Substitutions in a minibinder against the flagellar regulator FlaF

The starting design is a 70-residue minibinder with four helices, modelled against a helical surface of the flagellar biosynthesis regulator FlaF from Hyphomicrobiales.

Target sequence: MYKLSYAEIMEGDLREARAREQIAIDHGIELMKRAEAEGGSSPQMSEALQYVQRLWVFFIENLTDPDNELAAPVKGDLISIGLWAIAEADRILADPSTGFAALIDVNKAIRDGLA

Starting binder: MRKEKLLNSIIDIFDETGSEDRANRFMKDRFGDYYDEDFKYDEDSLEEYVDKIMDIADNEDYLEDLFLNQ

Predicted structure:
């Protein structure tokens, strides 16, 4: 048996997973900021918004997994925010004048809560 | 079937926690300049959102885009 315990291995995996989630959120924020700078009607807008929707689909599927150990109120809050984020991305795709400000700020708030 | 499982899981969590009301309050308190009206979490709206989720999740490349291109 190696020096690491089973519990230490699982804790290390969780910290690495959180870091990957933070990196994924930061990438989504970066894509949105680039699209915003380009005037919000470019292929960059479609790329950014589809990425953000995929990100929240991934999170919602993980939050609804019975093995997810987060507290139920935390799961509910995050699922609720994620559904809003997916819908807001659709609103921006349908009407670019909506702007990215709300979606960026929400993703920043969640990213900061993971740190 | 997978769609119904996801939809029912979300409904069960919201019923247990009241999170839909709390999420709208949180968003208005924190992001009120952007958040004029309550976001709707009723069952009909949830079914529409879940349809969208399933469409995205069934795309074979979506996880690669999130994590392999970092």
């Amino acid at each position: 048996m190696y020096k690491l315990s089973y519990a230490e291995i699982m804790e290390g995996d969780l910290r690495e997973a959180r870091a990957r989630e933070q990196i994924a959120i930061d990438h989504g924020i970066e894509l949105m900021k680039r699209a915003e700078a380009e005037g919000g009607s470019s292929p960059q807008m479609s790329e950014a918004l589809q990425y953000v929707q995929r990100l929240w689909v991934f999170f919602i599927e993980n939050l609804t997994d019975p093995d997810n150990e987060l507290a139920a109120p935390v799961k509910g809050d995050l699922i609720s925010i994620g559904l809003w984020a997916i819908a807001e991305a659709d609103r921006i795709l349908a009407d670019p004048s909506t702007g990215f400000a709300a979606l960026i700020d929400v993703n920043k708030a969640i990213r900061d809560g993971l740190a | 079937m997978r769609k119904e499982k996801l939809l029912n899981s979300i409904i069960d969590i919201f019923d247990e926690t009241g999170s839909e009301d709390r999420a709208n309050r949180f968003m208005k308190d924190r992001f009120g300049d952007y958040y004029d009206e309550d976001f709707k979490y009723d069952e009909d709206s949830l079914e529409e959102y879940v349809d969208k989720i399933m469409d995205i999740a069934d795309n074979e490349d979506y996880l690669e885009d999130l994590f392999l291109n970092q």

Binder helix 1 lies along target Thr64 and Ile79, while helix 2 and the following loop cover target Ile81 and Trp84. Helix 3 meets target Val57, Ile60 and Ile86, and helix 4 sits beside target Arg54 and Phe58. All structures and changes in binding here come from computation, not experiment. Each round alters the baseline, meaning the best design so far, and only a superior variant replaces it.

Round 1. What follows from changing binder tyrosine 49 to glutamate, isoleucine 53 to lysine and aspartate 65 to phenylalanine? Result: Predicted affinity falls sharply, and the variant cannot be placed reliably. In the baseline, Tyr49 rests on target Leu83, Ile53 fits among target Val57, Ile60 and Ile86, and Asp65 pairs with target Arg54. Putting two charges against hydrophobic surface is a likely cause.

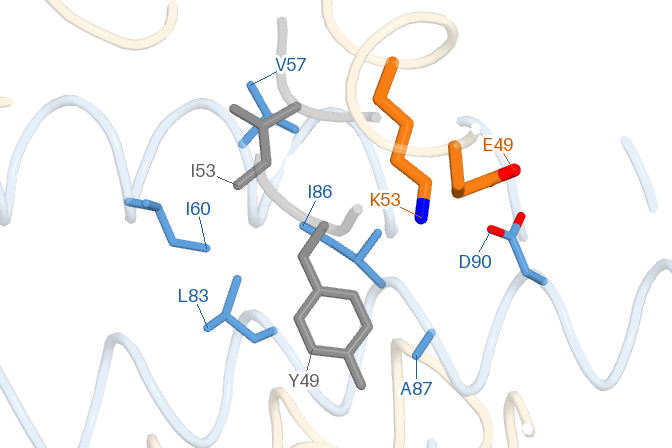
Isoleucine 53 to lysine and tyrosine 49 to glutamate, overlaid on the baseline pose near target Val57, Leu83 and Ile86, with old side chains gray, new ones orange and target residues blue. In every panel, a dashed line is a polar contact in that particular model; the text goes by what most predictions agree on, which may be fewer bonds.

Round 2. How does the binder fare with phenylalanine 31 to tryptophan, tyrosine 41 to phenylalanine and tyrosine 62 to aspartate? Result: The modelled interaction gets weaker. Trp31 keeps the same partners, but Phe41 lacks the hydroxyl that bonds to the backbone of target Ser80. Asp62 trades aromatic packing and a hydrogen bond for a salt bridge to target Arg54, which binder Asp65 loses. Any of these losses could contribute.

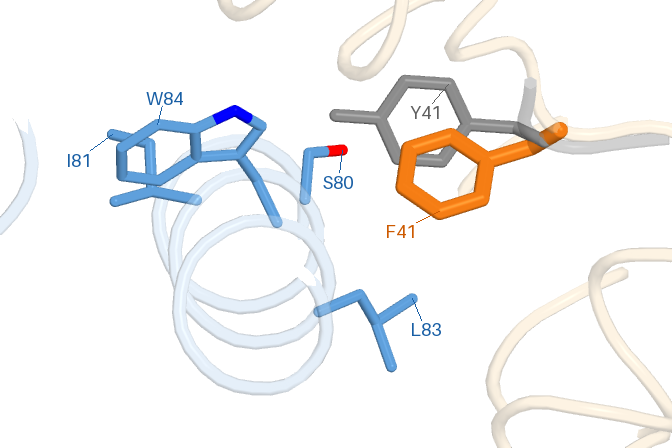
Tyrosine 41 to phenylalanine, beside target Ser80, Leu83 and Trp84.

Round 3. What about tyrosine 34 to threonine with phenylalanine 67 to leucine? Result: The pair is predicted to be deleterious. Thr34 no longer reaches target Ala101 and Ala102, and Leu67 keeps target Phe58 but loses Ala24. Binder Tyr62 also sheds contacts. The smaller side chains probably cover the target less fully than the rings do.

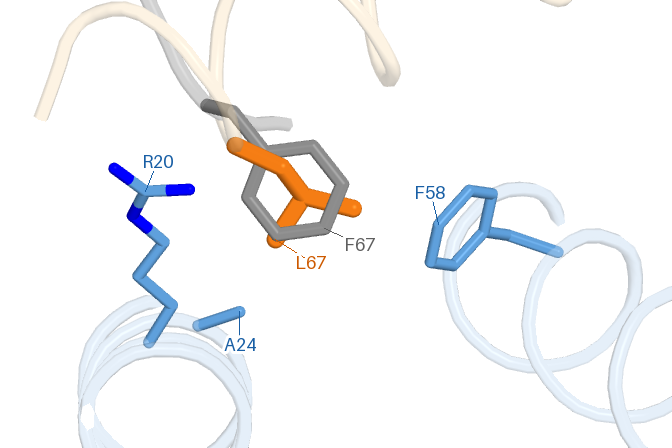
Phenylalanine 67 to leucine, with target Arg20, Ala24 and Phe58.

Round 4. What is the effect of phenylalanine 14 to proline, arginine 22 to glutamate and leucine 63 to valine? Result: The variant is far inferior by the score, with no dependable binding arrangement. Proline removes a ring lying across target Gly76, Ile79, Ser80 and Leu83 and may distort helix 1. Glu22 would probably repel target Asp77, the salt-bridge partner of binder Arg22. Val63 shortens a side chain that meets target Phe58.

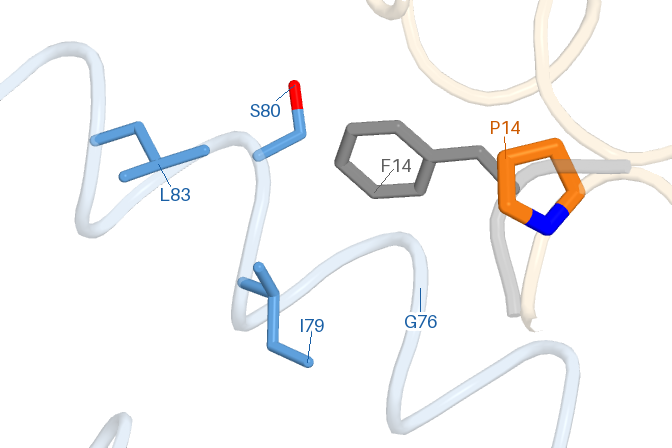
Phenylalanine 14 to proline, facing target Gly76, Ile79, Ser80 and Leu83.

Round 5. Where do leucine 6 to arginine, arginine 30 to glutamine and isoleucine 53 to threonine lead? Result: The modelled interaction gets much weaker, and its geometry becomes uncertain. Baseline Leu6 contacts target Thr64, while Arg30 only grazes target Ala109. The small, polar Thr53 plausibly suits the target's hydrophobic patch poorly, though its effect is not isolated.

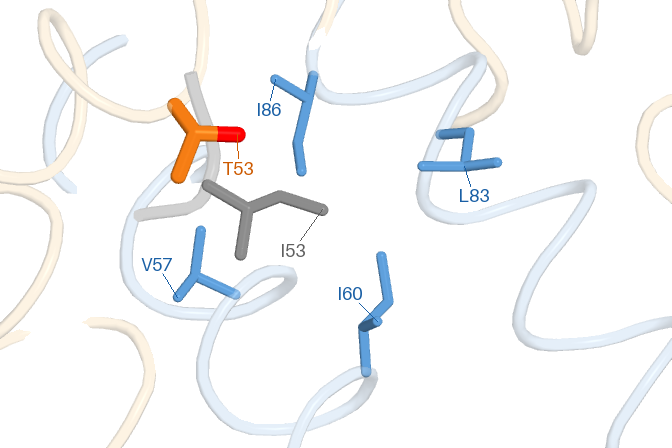
Isoleucine 53 to threonine, overlaid on the baseline pose near target Val57, Ile60 and Ile86.

Round 6. What comes of threonine 17 to asparagine, isoleucine 53 to leucine and tyrosine 62 to threonine? Result: The set is predicted to be neutral, so the baseline stays. Leu53 retains the hydrophobic patch and adds target Leu83, and Asn17 keeps target Pro73 but not Ala72. Thr62 has no lasting contact, suggesting that Tyr62 is dispensable or that its loss is offset.

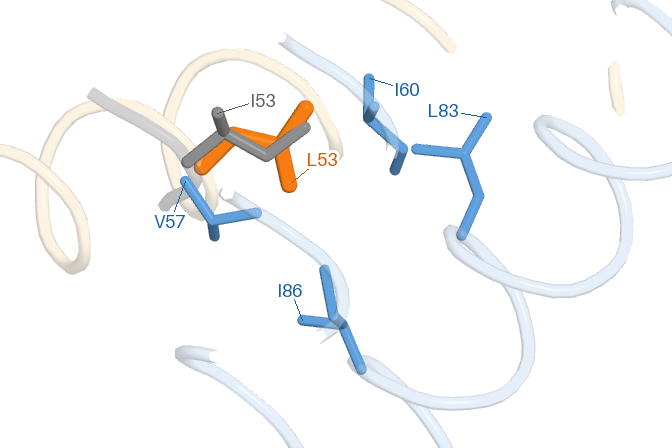
Isoleucine 53 to leucine, among target Val57, Ile60, Leu83 and Ile86.

Round 7. How do alanine 23 to valine and tyrosine 49 to valine perform? Result: Predicted affinity is about unchanged, and neither is kept. In helix 2, Val23 gains packing against target Ile81 and Trp84 and a backbone hydrogen bond to target Ser80. Val49 still meets target Leu83. Binder Tyr34 and Tyr35 lose their packing, perhaps cancelling the gains.

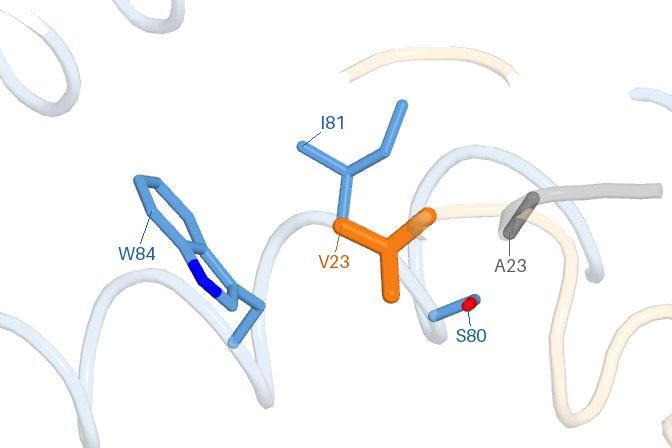
Alanine 23 to valine, next to target Ser80, Ile81 and Trp84.

Round 8. What happens with phenylalanine 14 to leucine, tyrosine 34 to glutamate and tyrosine 62 to glutamine? Result: Predicted affinity falls. Leu14 retains only target Gly76, Glu34 leaves target Ala101 and Ala102, and Gln62 merely brushes target Arg54. Losing the packing of three aromatic rings at once probably explains the decline.

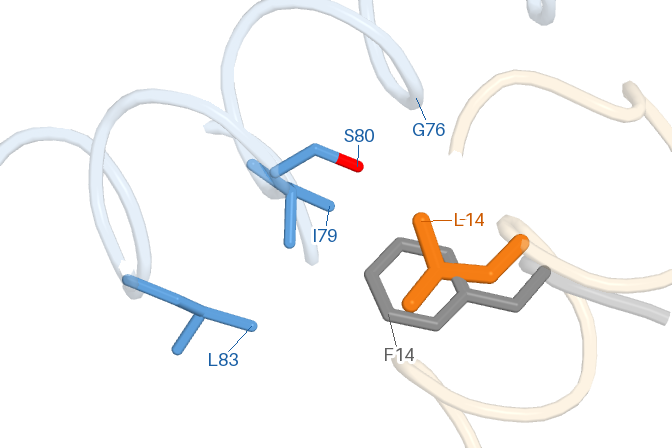
Phenylalanine 14 to leucine, with target Gly76, Ile79, Ser80 and Leu83.

Round 9. How does isoleucine 13 to arginine combine with phenylalanine 31 to tyrosine? Result: The combination is predicted to be strongly deleterious, and no trustworthy complex emerges. Baseline Ile13 lies against target Lys75, so arginine could bring like charges together. Tyr31 adds a hydroxyl near target Asp105 and Val106, with unknown effect.

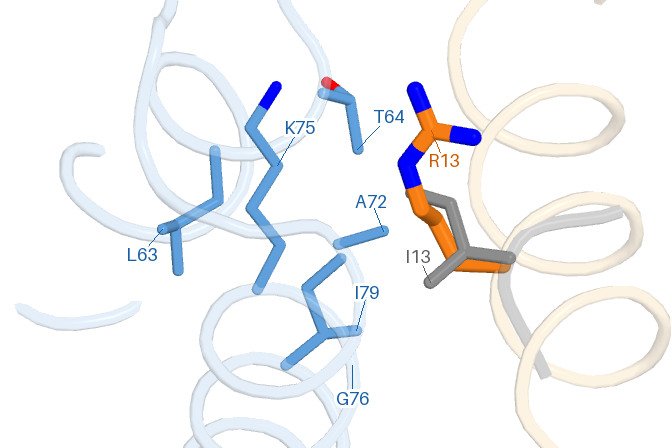
Isoleucine 13 to arginine, near target Thr64, Lys75 and Ile79.

Round 10. What follows from phenylalanine 31 to leucine and leucine 66 to glutamate? Result: The modelled interaction gets stronger, and this variant becomes the baseline. Position 31 shifts from target Asp105 and Val106 to target Trp84. In helix 4, Glu66 exchanges packing against target Tyr51, Arg54, Leu55 and Phe58 for a salt bridge with that arginine. Either the charge pairing or leucine's fit against the tryptophan ring could be responsible.

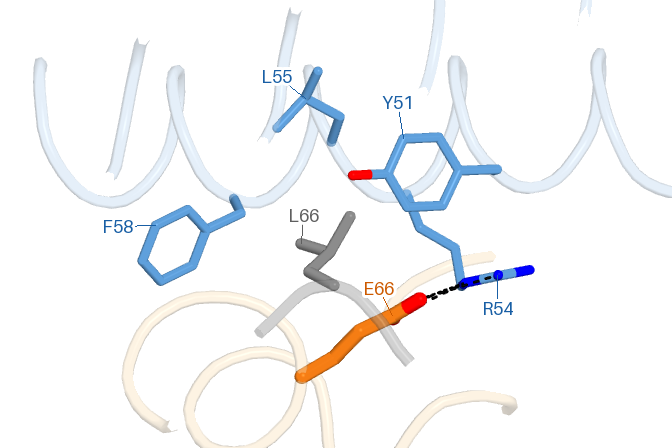
Leucine 66 to glutamate, beside target Tyr51, Arg54, Leu55 and Phe58.

Round 11. What about leucine 6 to glutamate with glutamate 60 to alanine? Result: The variant is level with the baseline by the score and is not adopted. Glu6 preserves packing against target Thr64 and adds a hydrogen bond to it. In the loop, Ala60 still touches target Arg54. Both positions appear to have some latitude.

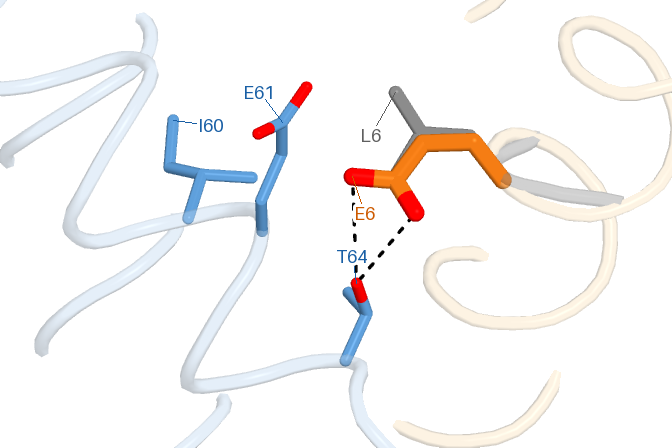
Leucine 6 to glutamate, near target Ile60, Glu61 and Thr64.

Round 12. How does the binder respond to phenylalanine 26 to lysine, methionine 27 to leucine and glutamate 64 to tryptophan? Result: Predicted affinity falls steeply, leaving no reliable placement. Baseline Phe26 and Met27 together cover target Asp77, Ser80, Ile81 and Trp84, and a charge and a branched side chain may spoil that fit. Trp64 also adds bulk where glutamate only skims target Phe58.

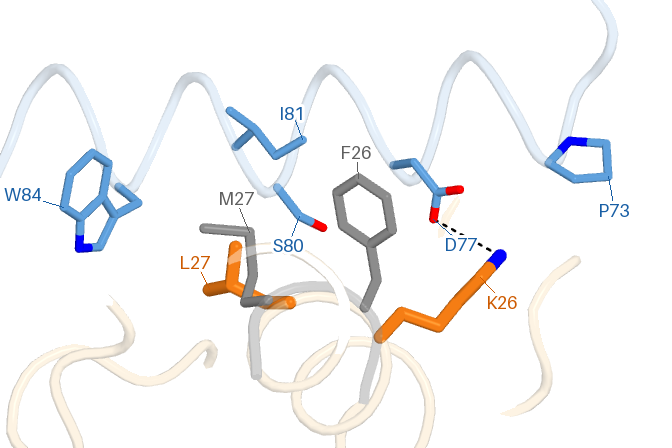
Methionine 27 to leucine and phenylalanine 26 to lysine, with target Asp77, Ile81 and Trp84.

Round 13. What do isoleucine 56 to glutamine and glutamate 64 to leucine do? Result: They make the modelled interaction far weaker, and the new contacts are unresolved. Ile56 in helix 3 rests against target Gln53, Arg54 and Val57, where a polar amide may pack poorly. However, this round and round 12 both make binder position 64 hydrophobic, which could also matter.

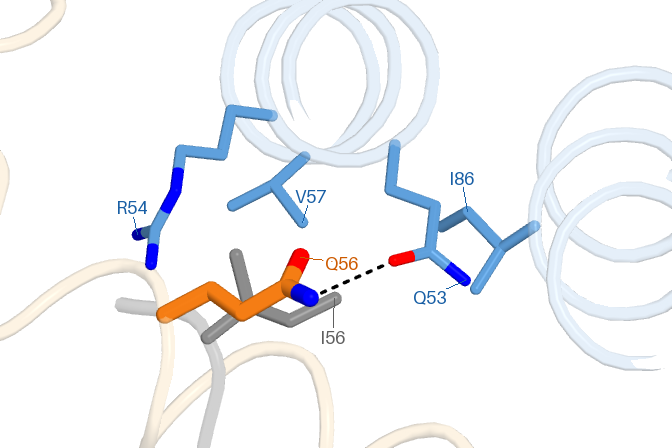
Isoleucine 56 to glutamine, facing target Gln53, Arg54 and Val57.

Round 14. What is the effect of phenylalanine 14 to tyrosine, aspartate 29 to arginine and alanine 57 to leucine? Result: Predicted affinity rises, and all three enter the baseline. Tyr14 keeps the ring against target Gly76 and Ile79 and adds a hydrogen bond to target Ser80. Leu57 in helix 3 presses against target Val57 and Glu61, which alanine scarcely reaches. Both are plausible gains, whereas position 29 has no stable target contact before or after.

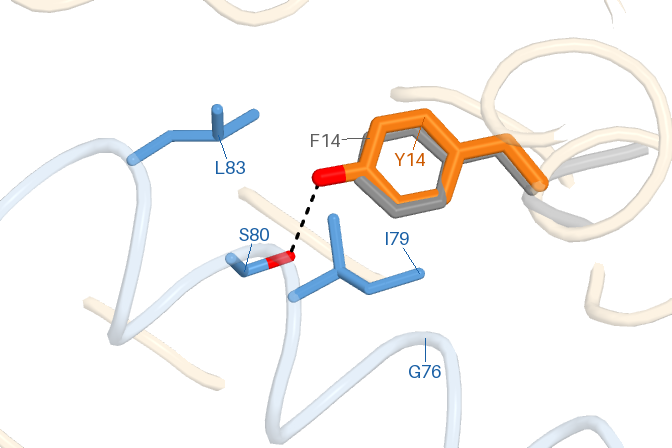
Phenylalanine 14 to tyrosine, beside target Gly76, Ile79 and Ser80.

Round 15. Where do arginine 30 to glutamine, phenylalanine 39 to tyrosine and leucine 57 to isoleucine lead? Result: By the score, this variant is inferior. Loop residue Tyr39 gains hydrogen bonds to target Glu88 and Arg91 but leaves target Leu83. Gln30 loses target Ile81, while Ile57 keeps its partners. The new polar bonds, which compete with water, may not repay the lost packing.

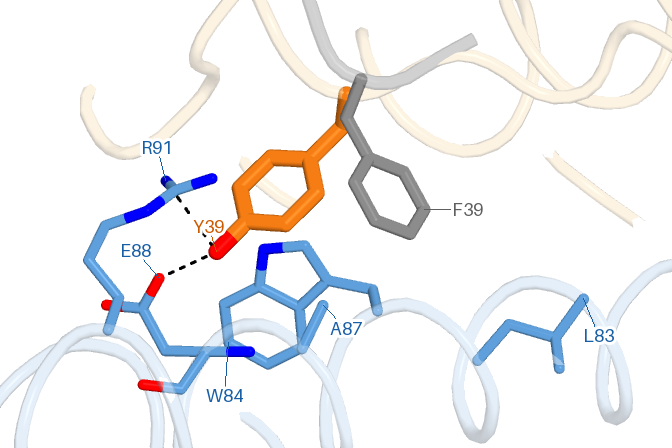
Phenylalanine 39 to tyrosine, with target Leu83, Trp84, Glu88 and Arg91.

Round 16. What comes of isoleucine 10 to methionine, tyrosine 34 to leucine and glutamate 60 to aspartate? Result: There is a large fall in predicted affinity. Met10 still meets target Ile79, and Asp60 gains a salt bridge to target Arg54. The clearest loss is at binder position 34, where leucine gives up nearly all the tyrosine's packing and its hydrogen bond to target Asp105. Binder Phe26 and Met27 also lose contacts, so the cause may be shared.

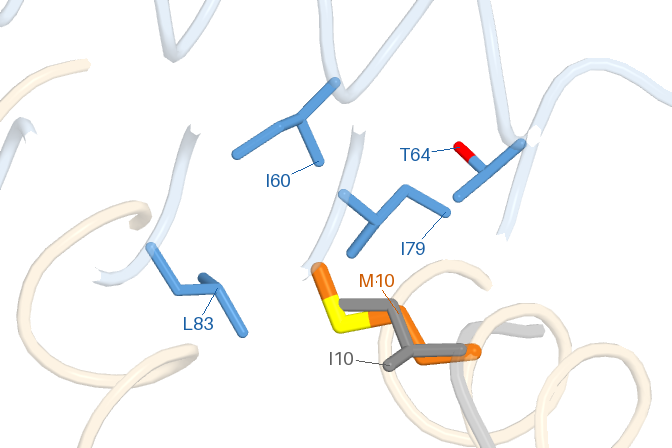
Isoleucine 10 to methionine, among target Ile60, Thr64, Ile79 and Leu83.

Round 17. How do isoleucine 10 to threonine, arginine 22 to serine and leucine 46 to proline perform? Result: Together they are predicted to be highly deleterious. Thr10 hardly reaches target Ile79, and Ser22 forfeits both packing against target Pro73 and the salt bridge to target Asp77. Leu46 has only a marginal contact with target Leu83 to lose, but proline may destabilize helix 3.

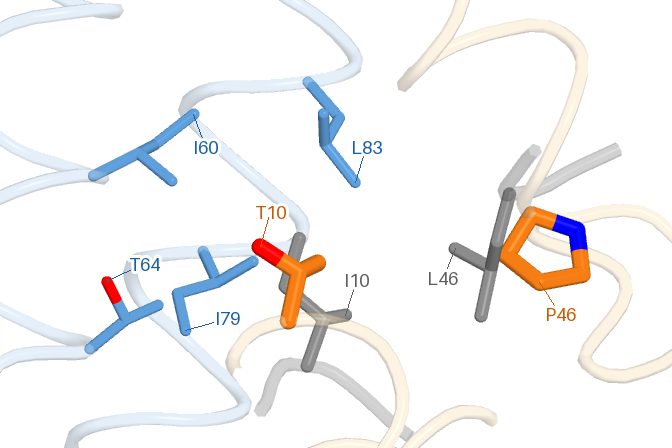
Isoleucine 10 to threonine and leucine 46 to proline, near target Thr64, Ile79 and Leu83.

Round 18. What happens with threonine 17 to asparagine, phenylalanine 39 to valine and phenylalanine 67 to leucine? Result: The modelled interaction becomes much weaker. Val39 loses target Leu83, Trp84 and Ala87. Leu67 largely vacates target Tyr51, Arg54, Leu55 and Phe58, which Phe67 covers in this baseline. Asn17 keeps its contacts and also appears in the neutral round 6, making the missing rings the likelier cause.

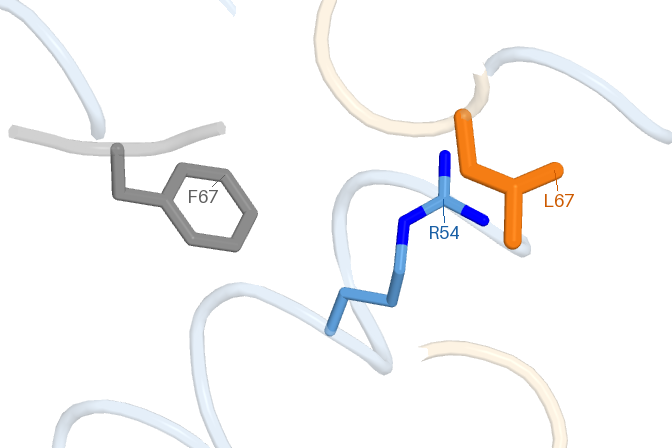
Phenylalanine 67 to leucine near target Arg54, with the baseline binder overlaid on the new pose.

Round 19. What follows from isoleucine 10 to leucine, isoleucine 13 to valine and tyrosine 49 to phenylalanine? Result: The variant is greatly inferior by the score. Leu10 and Phe49 keep their partners, while Val13 holds target Ile79 but loses target Thr64 and Lys75. Some packing disappears elsewhere too, yet the contacts do not fully explain so large a drop.

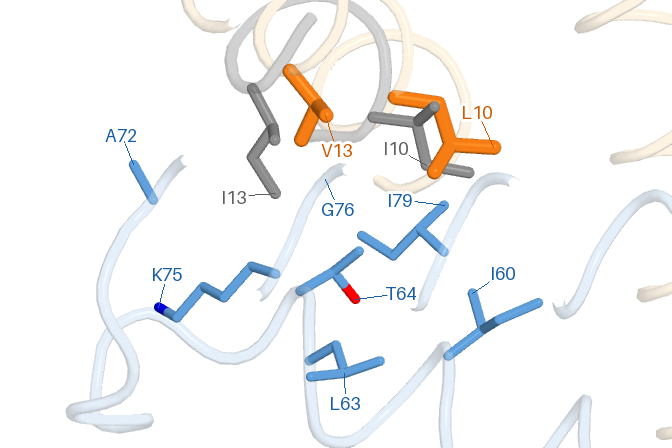
Isoleucine 13 to valine and isoleucine 10 to leucine, with target Thr64, Lys75 and Ile79.

The best design overall is the baseline from round 14, carrying Tyr14, Arg29, Leu31, Leu57 and Glu66. It is far superior to the start by the score, and its interface is predicted with confidence.

Final binder: MRKEKLLNSIIDIYDETGSEDRANRFMKRRLGDYYDEDFKYDEDSLEEYVDKIMDILDNEDYLEDEFLNQ

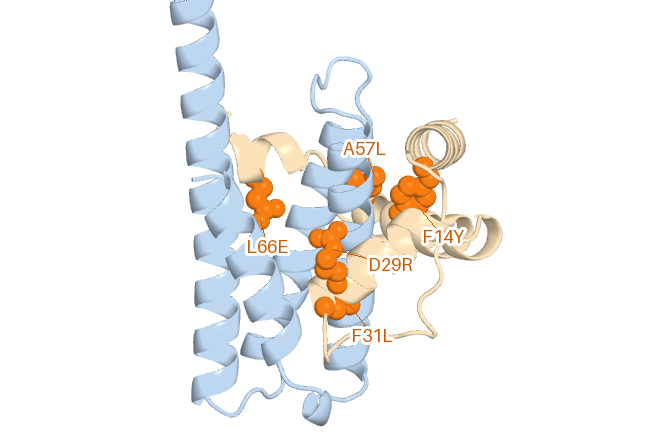
The whole final complex, with the target pale blue, the binder pale orange and side chains that differ from the start as orange spheres.

Against FlaF, the predictions favor broad hydrophobic coverage with a few well-placed polar groups, although no substitution is tested alone. On the binder, that means isoleucines at 10 and 13 against target Ile79, and Phe26, Met27 and Leu31 over target Ile81 and Trp84. Aliphatic side chains at binder positions 53, 56 and 57 surround target Val57. Aromatic rings are favored at binder position 34 near target Ala102, at 39 near target Leu83 and Trp84, and at 67 near target Phe58.

The favored polar contacts are salt bridges from binder Arg22 to target Asp77 and from binder Glu66 to target Arg54, plus hydrogen bonds from binder Tyr14 and Tyr41 to target Ser80. The predictions argue against prolines in the binder's helices, polar or charged residues at positions 13, 26, 53 and 56, and smaller replacements for the rings at 14, 34, 39 and 67. They also suggest that a new hydrogen bond is most promising when the existing packing survives alongside it.